Side-chain requirements for a nanobody against a Sel1 repeat protein

This site on a Sel1 repeat family protein from Gloeobacterales cyanobacterium ES-bin-313 presents a mixed chemical surface. Its helices and loops place leucine, valine and phenylalanine side chains near asparagines and glutamates, so a binder has to cover nonpolar patches while leaving the polar groups either paired or in water.

Target sequence: MSALREGIEAFEEGSFSAALVLLEPFALQGNAQAQCLLGNIYHLNLGGLGDPSKALFWYLSASQQGYSVATNNLAGLYLSGECGVEKDANRSKELYLKAREQGFIHA

Starting nanobody (VHH) sequence, 116 residues: QVQLVESGGGLVQPGGRLRLSCAASGFTLSLYSVQWYRQSPGTERELVAAINSKNNSTDYGDSVKGRFTISRDNAKTTVYLEMNSLKPEDTATYYCSAFRLFFLYWGRGTQVTVSS

Co-folded model of the target and the binder:
Amino acid sequence: MSALREGIEAFEEGSFSAALVLLEPFALQGNAQAQCLLGNIYHLNLGGLGDPSKALFWYLSASQQGYSVATNNLAGLYLSGECGVEKDANRSKELYLKAREQGFIHA
Amino acid sequence: QVQLVESGGGLVQPGGRLRLSCAASGFTLSLYSVQWYRQSPGTERELVAAINSKNNSTDYGDSVKGRFTISRDNAKTTVYLEMNSLKPEDTATYYCSAFRLFFLYWGRGTQVTVSS
Repeated sequence: MSALREGIEAFEEGSFSAALVLLEPFALQGNAQAQCLLGNIYHLNLGGLGDPSKALFWYLSASQQGYSVATNNLAGLYLSGECGVEKDANRSKELYLKAREQGFIHA
Repeated sequence: QVQLVESGGGLVQPGGRLRLSCAASGFTLSLYSVQWYRQSPGTERELVAAINSKNNSTDYGDSVKGRFTISRDNAKTTVYLEMNSLKPEDTATYYCSAFRLFFLYWGRGTQVTVSS
């Protein structure tokens, strides 16, 4: 029904340009799921759309809202030193613990 | 508990072949889109190949098109990267990554060295 659902379906089908267009308005309005998916698109260079600075921005935005999966993904950035952050094993560990406190469960 | 493990790397001559494997424990890889990345010292991590979980469509980096093939086994528990016509510039650590919607996992990498 909503463009949000269409954006998620586009992401699942690998139509990442369409997913980005559909999801970005919801991410800008604070939808944590959309923010995390944009983070994934930019982080993983899905559809050739990679942008490390935007990946960090969107993961932070979702994590600050308590979205546990985004906090877990952010922890991974610090573990490897990706997307403009320096590798920081202590901060990575703190973020993994924070993700669990926020309810993160492996899928 | 949850891990993604690459294997199949090694030393090979130019023009040679290798097959890398990516397998998961603690989750069902068949539900995940899988990507291969590579990184040489002093360079940025590069997307090499990808396979989508829903429709199995594939995508490749320009430098490897026509030489590398990504695929899943019939049970969808292992993803392969078939590497043909290997060149010295393919020397790198190769990482697999898997995502499903929000969830994202990385392997620790396997070394591929192409040297005469």

Nothing here is assayed: all structures and effects on binding are a model's predictions. Numbering is sequential along each chain and follows no antibody scheme. Every replacement is in the binder, and each mutant is built on and compared with the running best.

In the starting design, CDR3 lies against the target's nonpolar side chains and hydrogen bonds through its backbone to target Asn40 and Asn73. CDR2 meets target Glu12 and Glu13, while binder Tyr32 and Tyr105 reach the target's C-terminus. From the framework, Tyr37 and Trp106 contact target Leu44, and Arg45 forms a salt bridge with target Glu82.

The predicted effect of Phe102→Leu is to weaken binding greatly. The original CDR3 ring rests against target Gln33, Cys36, Leu37, Tyr67 and Val69, and its backbone hydrogen bonds to target Asn40 and Asn73. The mutant cannot be placed on the target with confidence, so its contacts are unknown. Hydrophobic character alone appears insufficient here, perhaps because a branched side chain fits poorly where a flat ring lies. Phe102 stays.

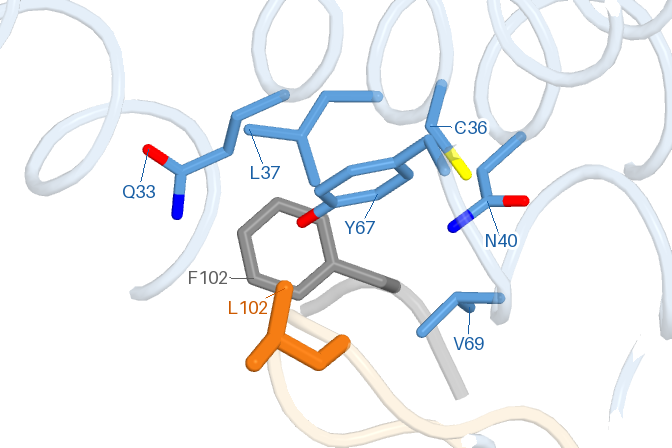
Phe102→Leu, with the old side chain in gray, the new one in orange and target residues, including Cys36, Leu37, Tyr67 and Val69, in blue. In every panel, a dashed line is a polar contact in that particular model; the text counts only contacts that most of the models share.

With Asn56→Gly, the modelled interface is likely as good as that of the running best. Neither residue at this CDR2 position makes a lasting contact with the target, which may explain why the amide is dispensable. The replacement is not adopted.

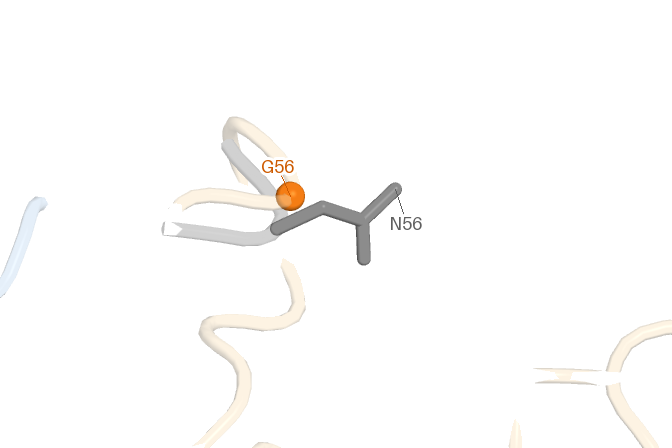
Asn56→Gly, with no target residue near enough to be drawn.

When Phe103→Asn is tried, predicted binding drops sharply. This CDR3 phenylalanine sits among target Val69, Phe104 and Ala107, and the mutant has no reliable bound arrangement. A short polar amide probably cannot cover that nonpolar patch or repay the cost of leaving water. The starting design remains the running best.

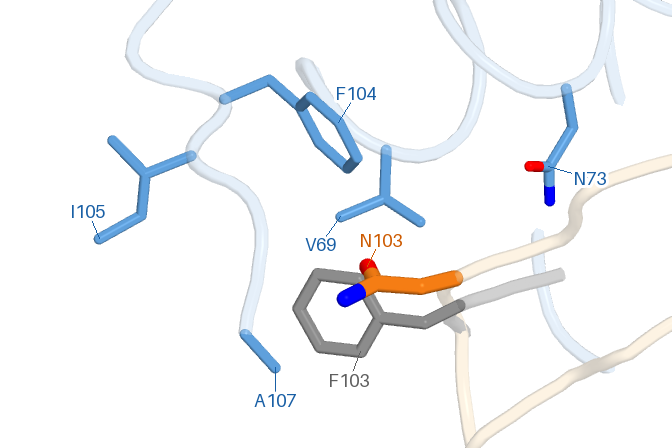
Phe103→Asn beside target Val69, Asn73, Phe104, Ile105 and Ala107.

After Tyr105→Thr, the binder is expected to show a large loss in affinity. Tyr105, late in CDR3, hydrogen bonds to target His106 and the backbone of target Ala107, whereas the mutant yields no trustworthy complex. Threonine also carries a hydroxyl, but presumably holds it too near the main chain to reach those partners. Tyrosine is retained.

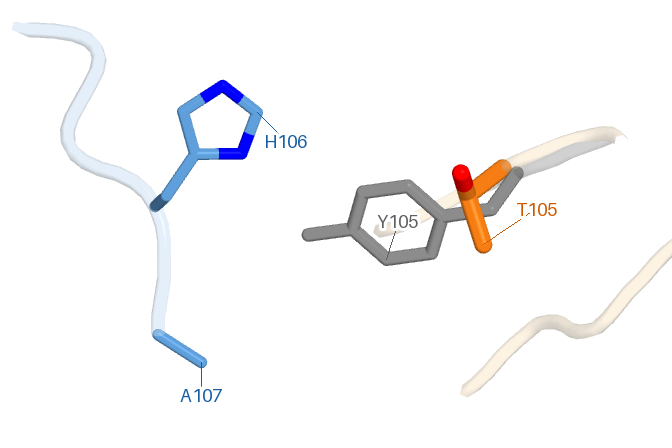
Tyr105→Thr beside target His106 and Ala107.

What Phe99→Trp does to computed binding is weaken it. Both CDR3 rings contact target Phe11, Phe16, Leu44 and Leu46, but in the mutant, binder Asn52 and Asn55 lose their hydrogen bonds to the backbone of target Glu12 and Glu13. The larger indole finds no new partner and may nudge CDR2 out of position. It is set aside.

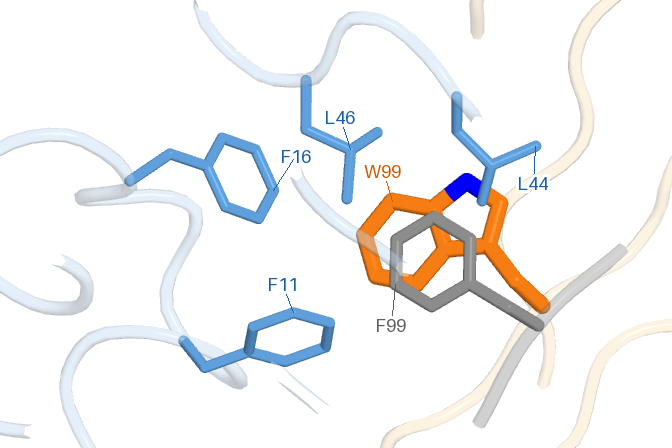
Phe99→Trp among target Phe11, Phe16, Leu44 and Leu46.

For Asn52→Arg/Lys54→Arg/Leu101→Gln/Phe102→Gly, the predicted interface is likely worse than that of the running best. In CDR2, Arg52 trades a hydrogen bond to the target Glu12 backbone for contact with target Gly14, and Arg54 forms a salt bridge with that glutamate. In CDR3, Gln101 only grazes the target, losing leucine's packing against target Glu12 and its backbone bond to target Asn40. Gly102 keeps its backbone bonds but none of the ring's contacts. Binder Tyr32 and Asn55 also lose hydrogen bonds, and Phe103 parts from target Ala107. No single replacement can be blamed, and the set is dropped.

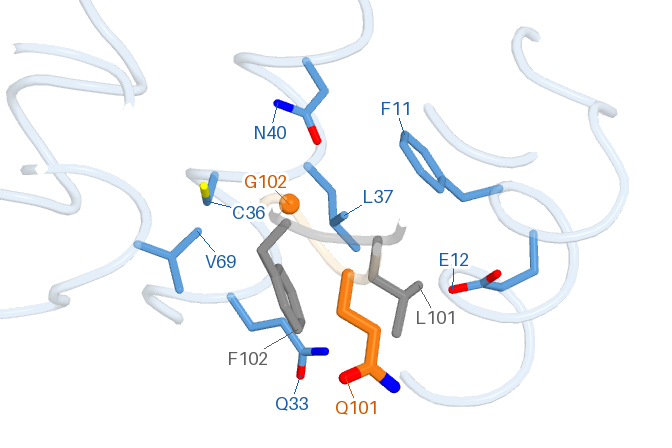
Phe102→Gly and Leu101→Gln, with target residues including Glu12, Cys36, Leu37, Asn40 and Val69.

With Phe27→Tyr, binding holds steady in the model. The CDR1 phenylalanine just brushes target Ala107, and tyrosine is similarly peripheral to target His106 and Ala107. The added hydroxyl seems to find no useful partner, and Phe27 stays.

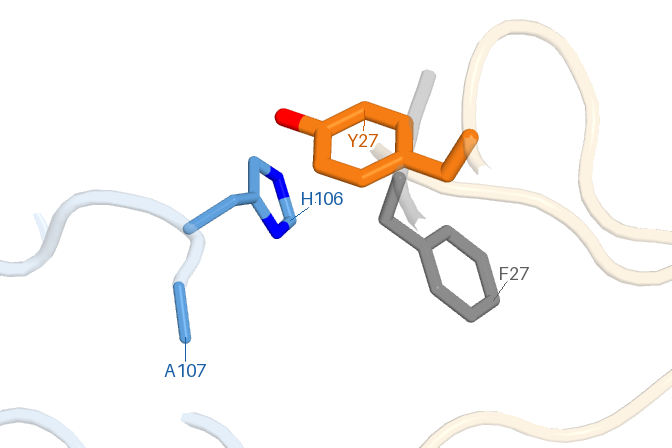
Phe27→Tyr near target His106 and Ala107.

After Ser30→Arg/Asn52→Arg/Asn56→Gly/Phe99→Tyr, the binder shows a predicted gain in affinity, and this mutant becomes the running best. Position 30 in CDR1 and position 56 in CDR2 have no persistent target contact before or after. Arg52 gives up the bond to the target Glu12 backbone and skims target Glu13, Gly14 and Phe16. Tyr99 still covers target Phe11, Leu44 and Leu46 but no longer Phe16, and binder Tyr105 loses its bond to target Ala107. These contacts do not explain the gain, which belongs to the replacements as a group.

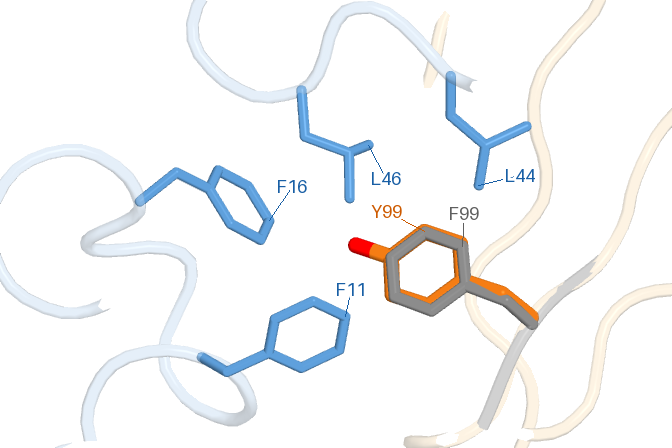
Phe99→Tyr among target Phe11, Phe16, Leu44 and Leu46.

The modelled effect of Leu101→Tyr is to weaken binding severely. Leucine lies against target Glu12 and Leu37, with a backbone bond to target Asn40. Tyrosine keeps that bond, adds one to target Glu12 and exchanges target Leu37 for Ile8, while binder Tyr32 and Arg52 also gain contacts. The loss is not evident from these changes, although the longer, rigid ring may be hard to accommodate. Leu101 is kept.

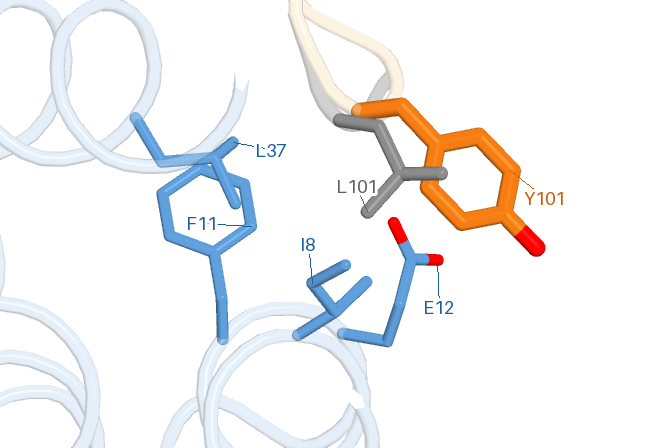
Leu101→Tyr beside target Ile8, Phe11, Glu12 and Leu37.

For Phe102→Gly alone, the computed interface is likely better than that of the running best. All of the ring's packing disappears, while the backbone bonds to target Asn40 and Asn73 persist. Binder Tyr32 gains contact with target Ala107, Leu101 loses its bond to target Asn40, and Trp106 leaves target His43. Given the leucine result, the backbone may be what matters most here: flexible glycine could let it settle against the asparagines, a flat ring could be tolerated, and a branched chain could obstruct it. Gly102 is carried forward.

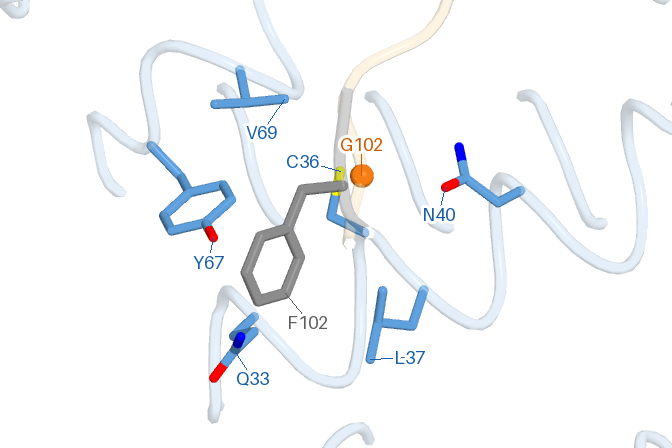
Phe102→Gly beside target Gln33, Cys36, Leu37, Asn40, Tyr67 and Val69.

When Arg52→Asn/Lys54→Arg/Gly102→Phe/Phe103→Tyr is tried, predicted binding falls. Asn52 makes only glancing contacts where arginine lay against target Gly14 and Phe16, and Arg54 forms salt bridges with target Glu9 and Glu12. Phe102 recovers its former packing, and Tyr103 keeps the partners of the phenylalanine it replaces. Undoing the favorable glycine is a plausible cause, though this mutant does not isolate it. The running best is unchanged.

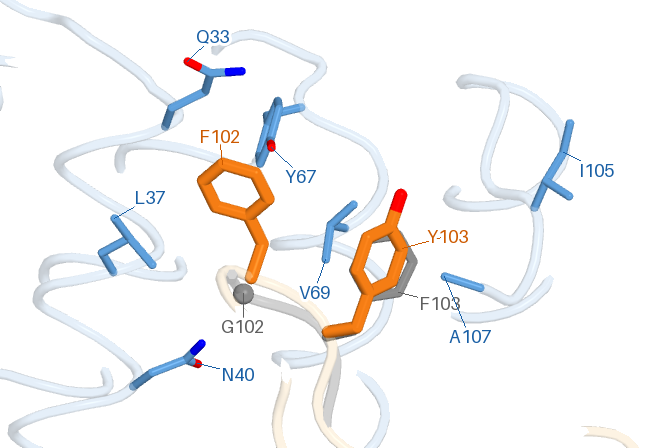
Gly102→Phe and Phe103→Tyr, with target residues including Leu37, Asn40, Tyr67, Val69 and Ala107.

After Gln35→Tyr/Lys54→Tyr/Gly102→Val/Phe103→Tyr, the binder is expected to lose affinity. Tyr35 in CDR1 turns a marginal contact with target Leu46 into packing, while Tyr54 keeps target Glu13 but loses Glu12. Val102 meets target Cys36, Leu37 and Val69 with its backbone bonds intact, and Tyr103 occupies the usual patch. The framework gains contacts, but binder Tyr32 loses its hold on target Ala107. That loss or the branching at position 102 may contribute, but the effects cannot be separated. None of the replacements is kept.

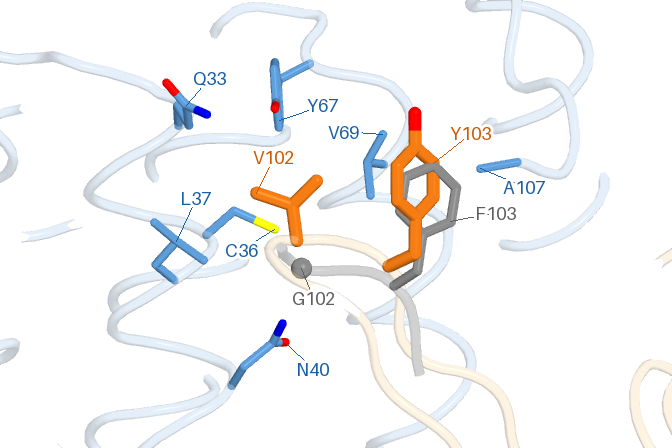
Gly102→Val and Phe103→Tyr, with target residues including Cys36, Leu37, Asn40, Val69 and Ala107.

What Arg52→Asn does to predicted binding is strengthen it. Arginine rests on target Gly14 and Phe16, whereas asparagine hydrogen bonds to the backbone of target Glu12 and contacts Glu13. A compact side chain seems to suit this spot better than a long cation, despite the nearby acids. This reversion gives the new running best, and suggests that Arg52 was a passenger in the group that introduced it.

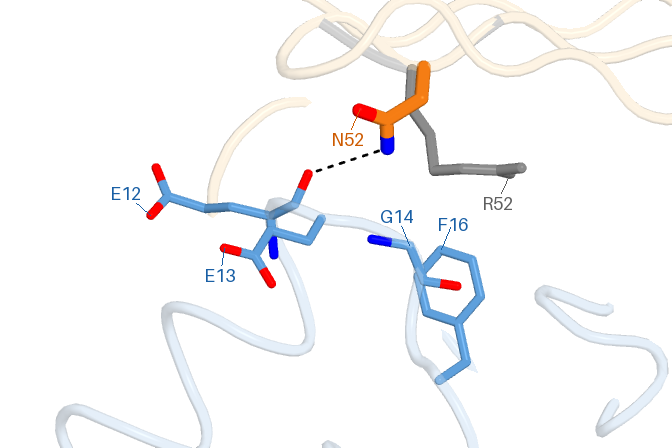
Arg52→Asn beside target Glu12, Glu13, Gly14 and Phe16.

For Phe27→Ile/Tyr32→Asp/Leu101→Ile/Phe103→Lys, the modelled interface is likely far worse than that of the running best. Ile27 reaches target His106, but Asp32 and Ile101 lose the contacts their predecessors made with target Ala107 and Glu12, respectively. Lys103 stays on target Phe104 and bonds to the backbone of target Ile105, leaving target Val69 and Ala107. The binder shifts as a whole, and Asn52 and Lys54 release target Glu12. Putting charges where rings covered nonpolar surface is a probable, though unisolated, cause. The mutant is discarded.

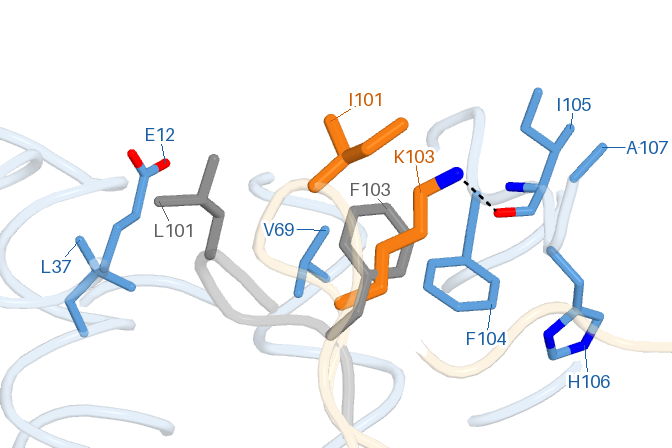
Phe103→Lys and Leu101→Ile, with target residues including Glu12, Val69, Phe104, Ile105 and Ala107.

With Asn52→Leu, computed binding holds about level. Leucine contacts target Gly14 and cannot make asparagine's hydrogen bond. Binder Lys54 also loses the salt bridge it makes with target Glu12 in the running best, while binder Leu104 gains contact with target His43. Since leucine matches asparagine, and asparagine outperforms arginine, modest size or neutrality may matter more than the bond itself. Asn52 stays.

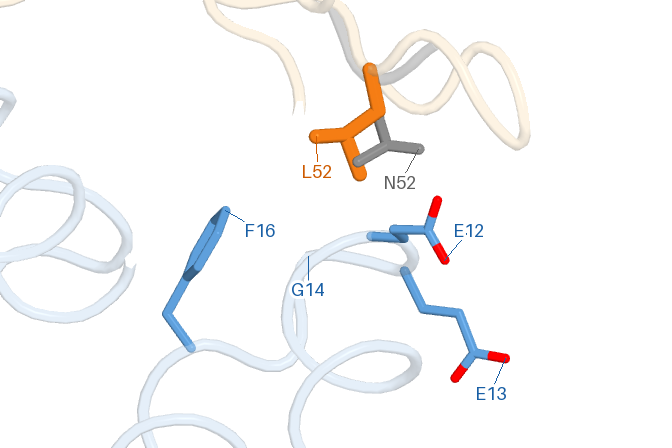
Asn52→Leu beside target Glu12, Glu13, Gly14 and Phe16.

After Lys54→Ile, predicted affinity is on a par with the running best. Isoleucine gives up the salt bridge to target Glu12 but lies against both Glu12 and Glu13. Binder Tyr37 and Tyr99 gain packing with target Leu44 and Phe16, respectively, and the Leu101 backbone bonds to target Glu12. The charge pair may be worth little, or these gains may offset its loss. Lys54 is retained.

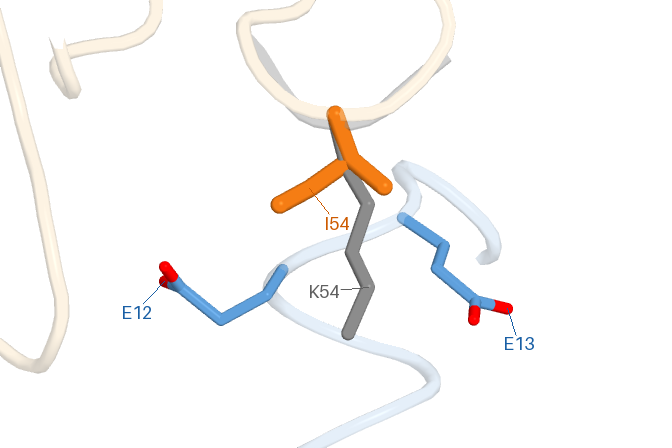
Lys54→Ile beside target Glu12 and Glu13.

The computed effect of Phe103→Tyr is to leave binding much as it is. Either ring contacts target Val69, Phe104 and Ala107, and binder Tyr37 and Tyr99 again gain packing without evident benefit. Set against the asparagine result, this suggests that a polar group is tolerated as long as the ring remains. It also makes Tyr103 a less likely cause of the losses in the combinations that contained it. The replacement is not adopted.

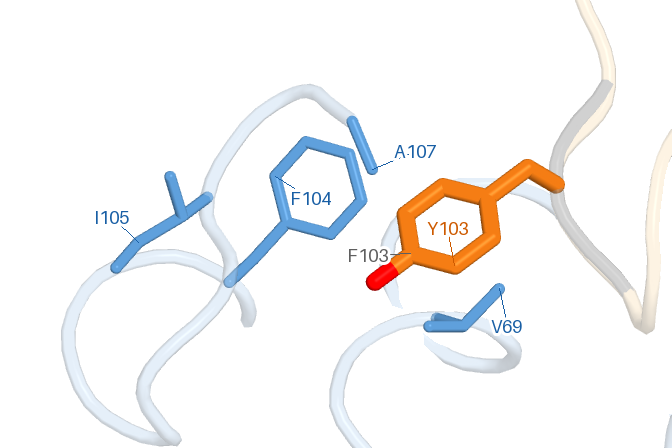
Phe103→Tyr beside target Val69, Phe104, Ile105 and Ala107.

The best design overall is the one produced by the single Arg52→Asn reversion, and it differs from the start by Ser30→Arg/Asn56→Gly/Phe99→Tyr/Phe102→Gly. It is predicted to bind far better than the starting design, and its interface is modelled with confidence.

Final sequence: QVQLVESGGGLVQPGGRLRLSCAASGFTLRLYSVQWYRQSPGTERELVAAINSKNGSTDYGDSVKGRFTISRDNAKTTVYLEMNSLKPEDTATYYCSAYRLGFLYWGRGTQVTVSS

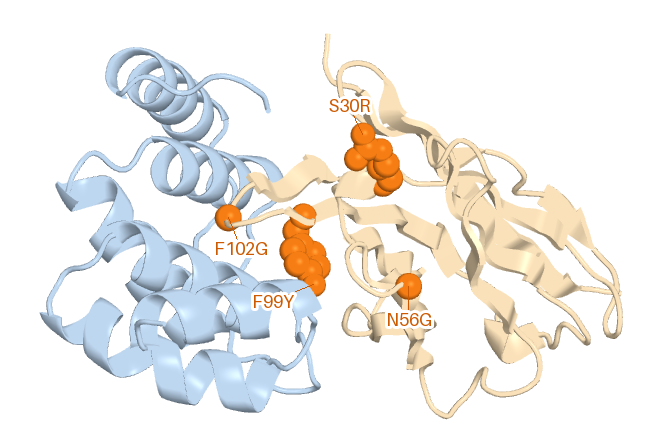
The whole final complex, with the target in pale blue, the binder in pale orange and the side chains that differ from the start as orange spheres.

For this target, the predictions favor an interface centered on CDR3. Binder position 103 does well with phenylalanine or tyrosine over target Val69, Phe104 and Ala107, and position 105 with a tyrosine that reaches target His106. Position 99 suits a single aromatic ring against target Phe11, Leu44 and Leu46, and leucine is the best residue tried at 101. Position 102 offers its backbone to target Asn40 and Asn73, and fares best as glycine. Around this core, the best design keeps Tyr32 on target Ala107 and the framework contacts with target Leu44 and Glu82, though none of these is tested alone. In CDR2, position 52 favors a compact neutral residue, and position 54 accepts lysine or isoleucine.

The predictions disfavor tryptophan at 99, tyrosine at 101, leucine at 102 and short polar side chains at 103 or 105. They give little reason to add positive charge opposite the target's glutamates, or to add contacts for their own sake. The favored binder keeps its rings on the nonpolar patches and leaves the CDR3 backbone free to meet the target's asparagines.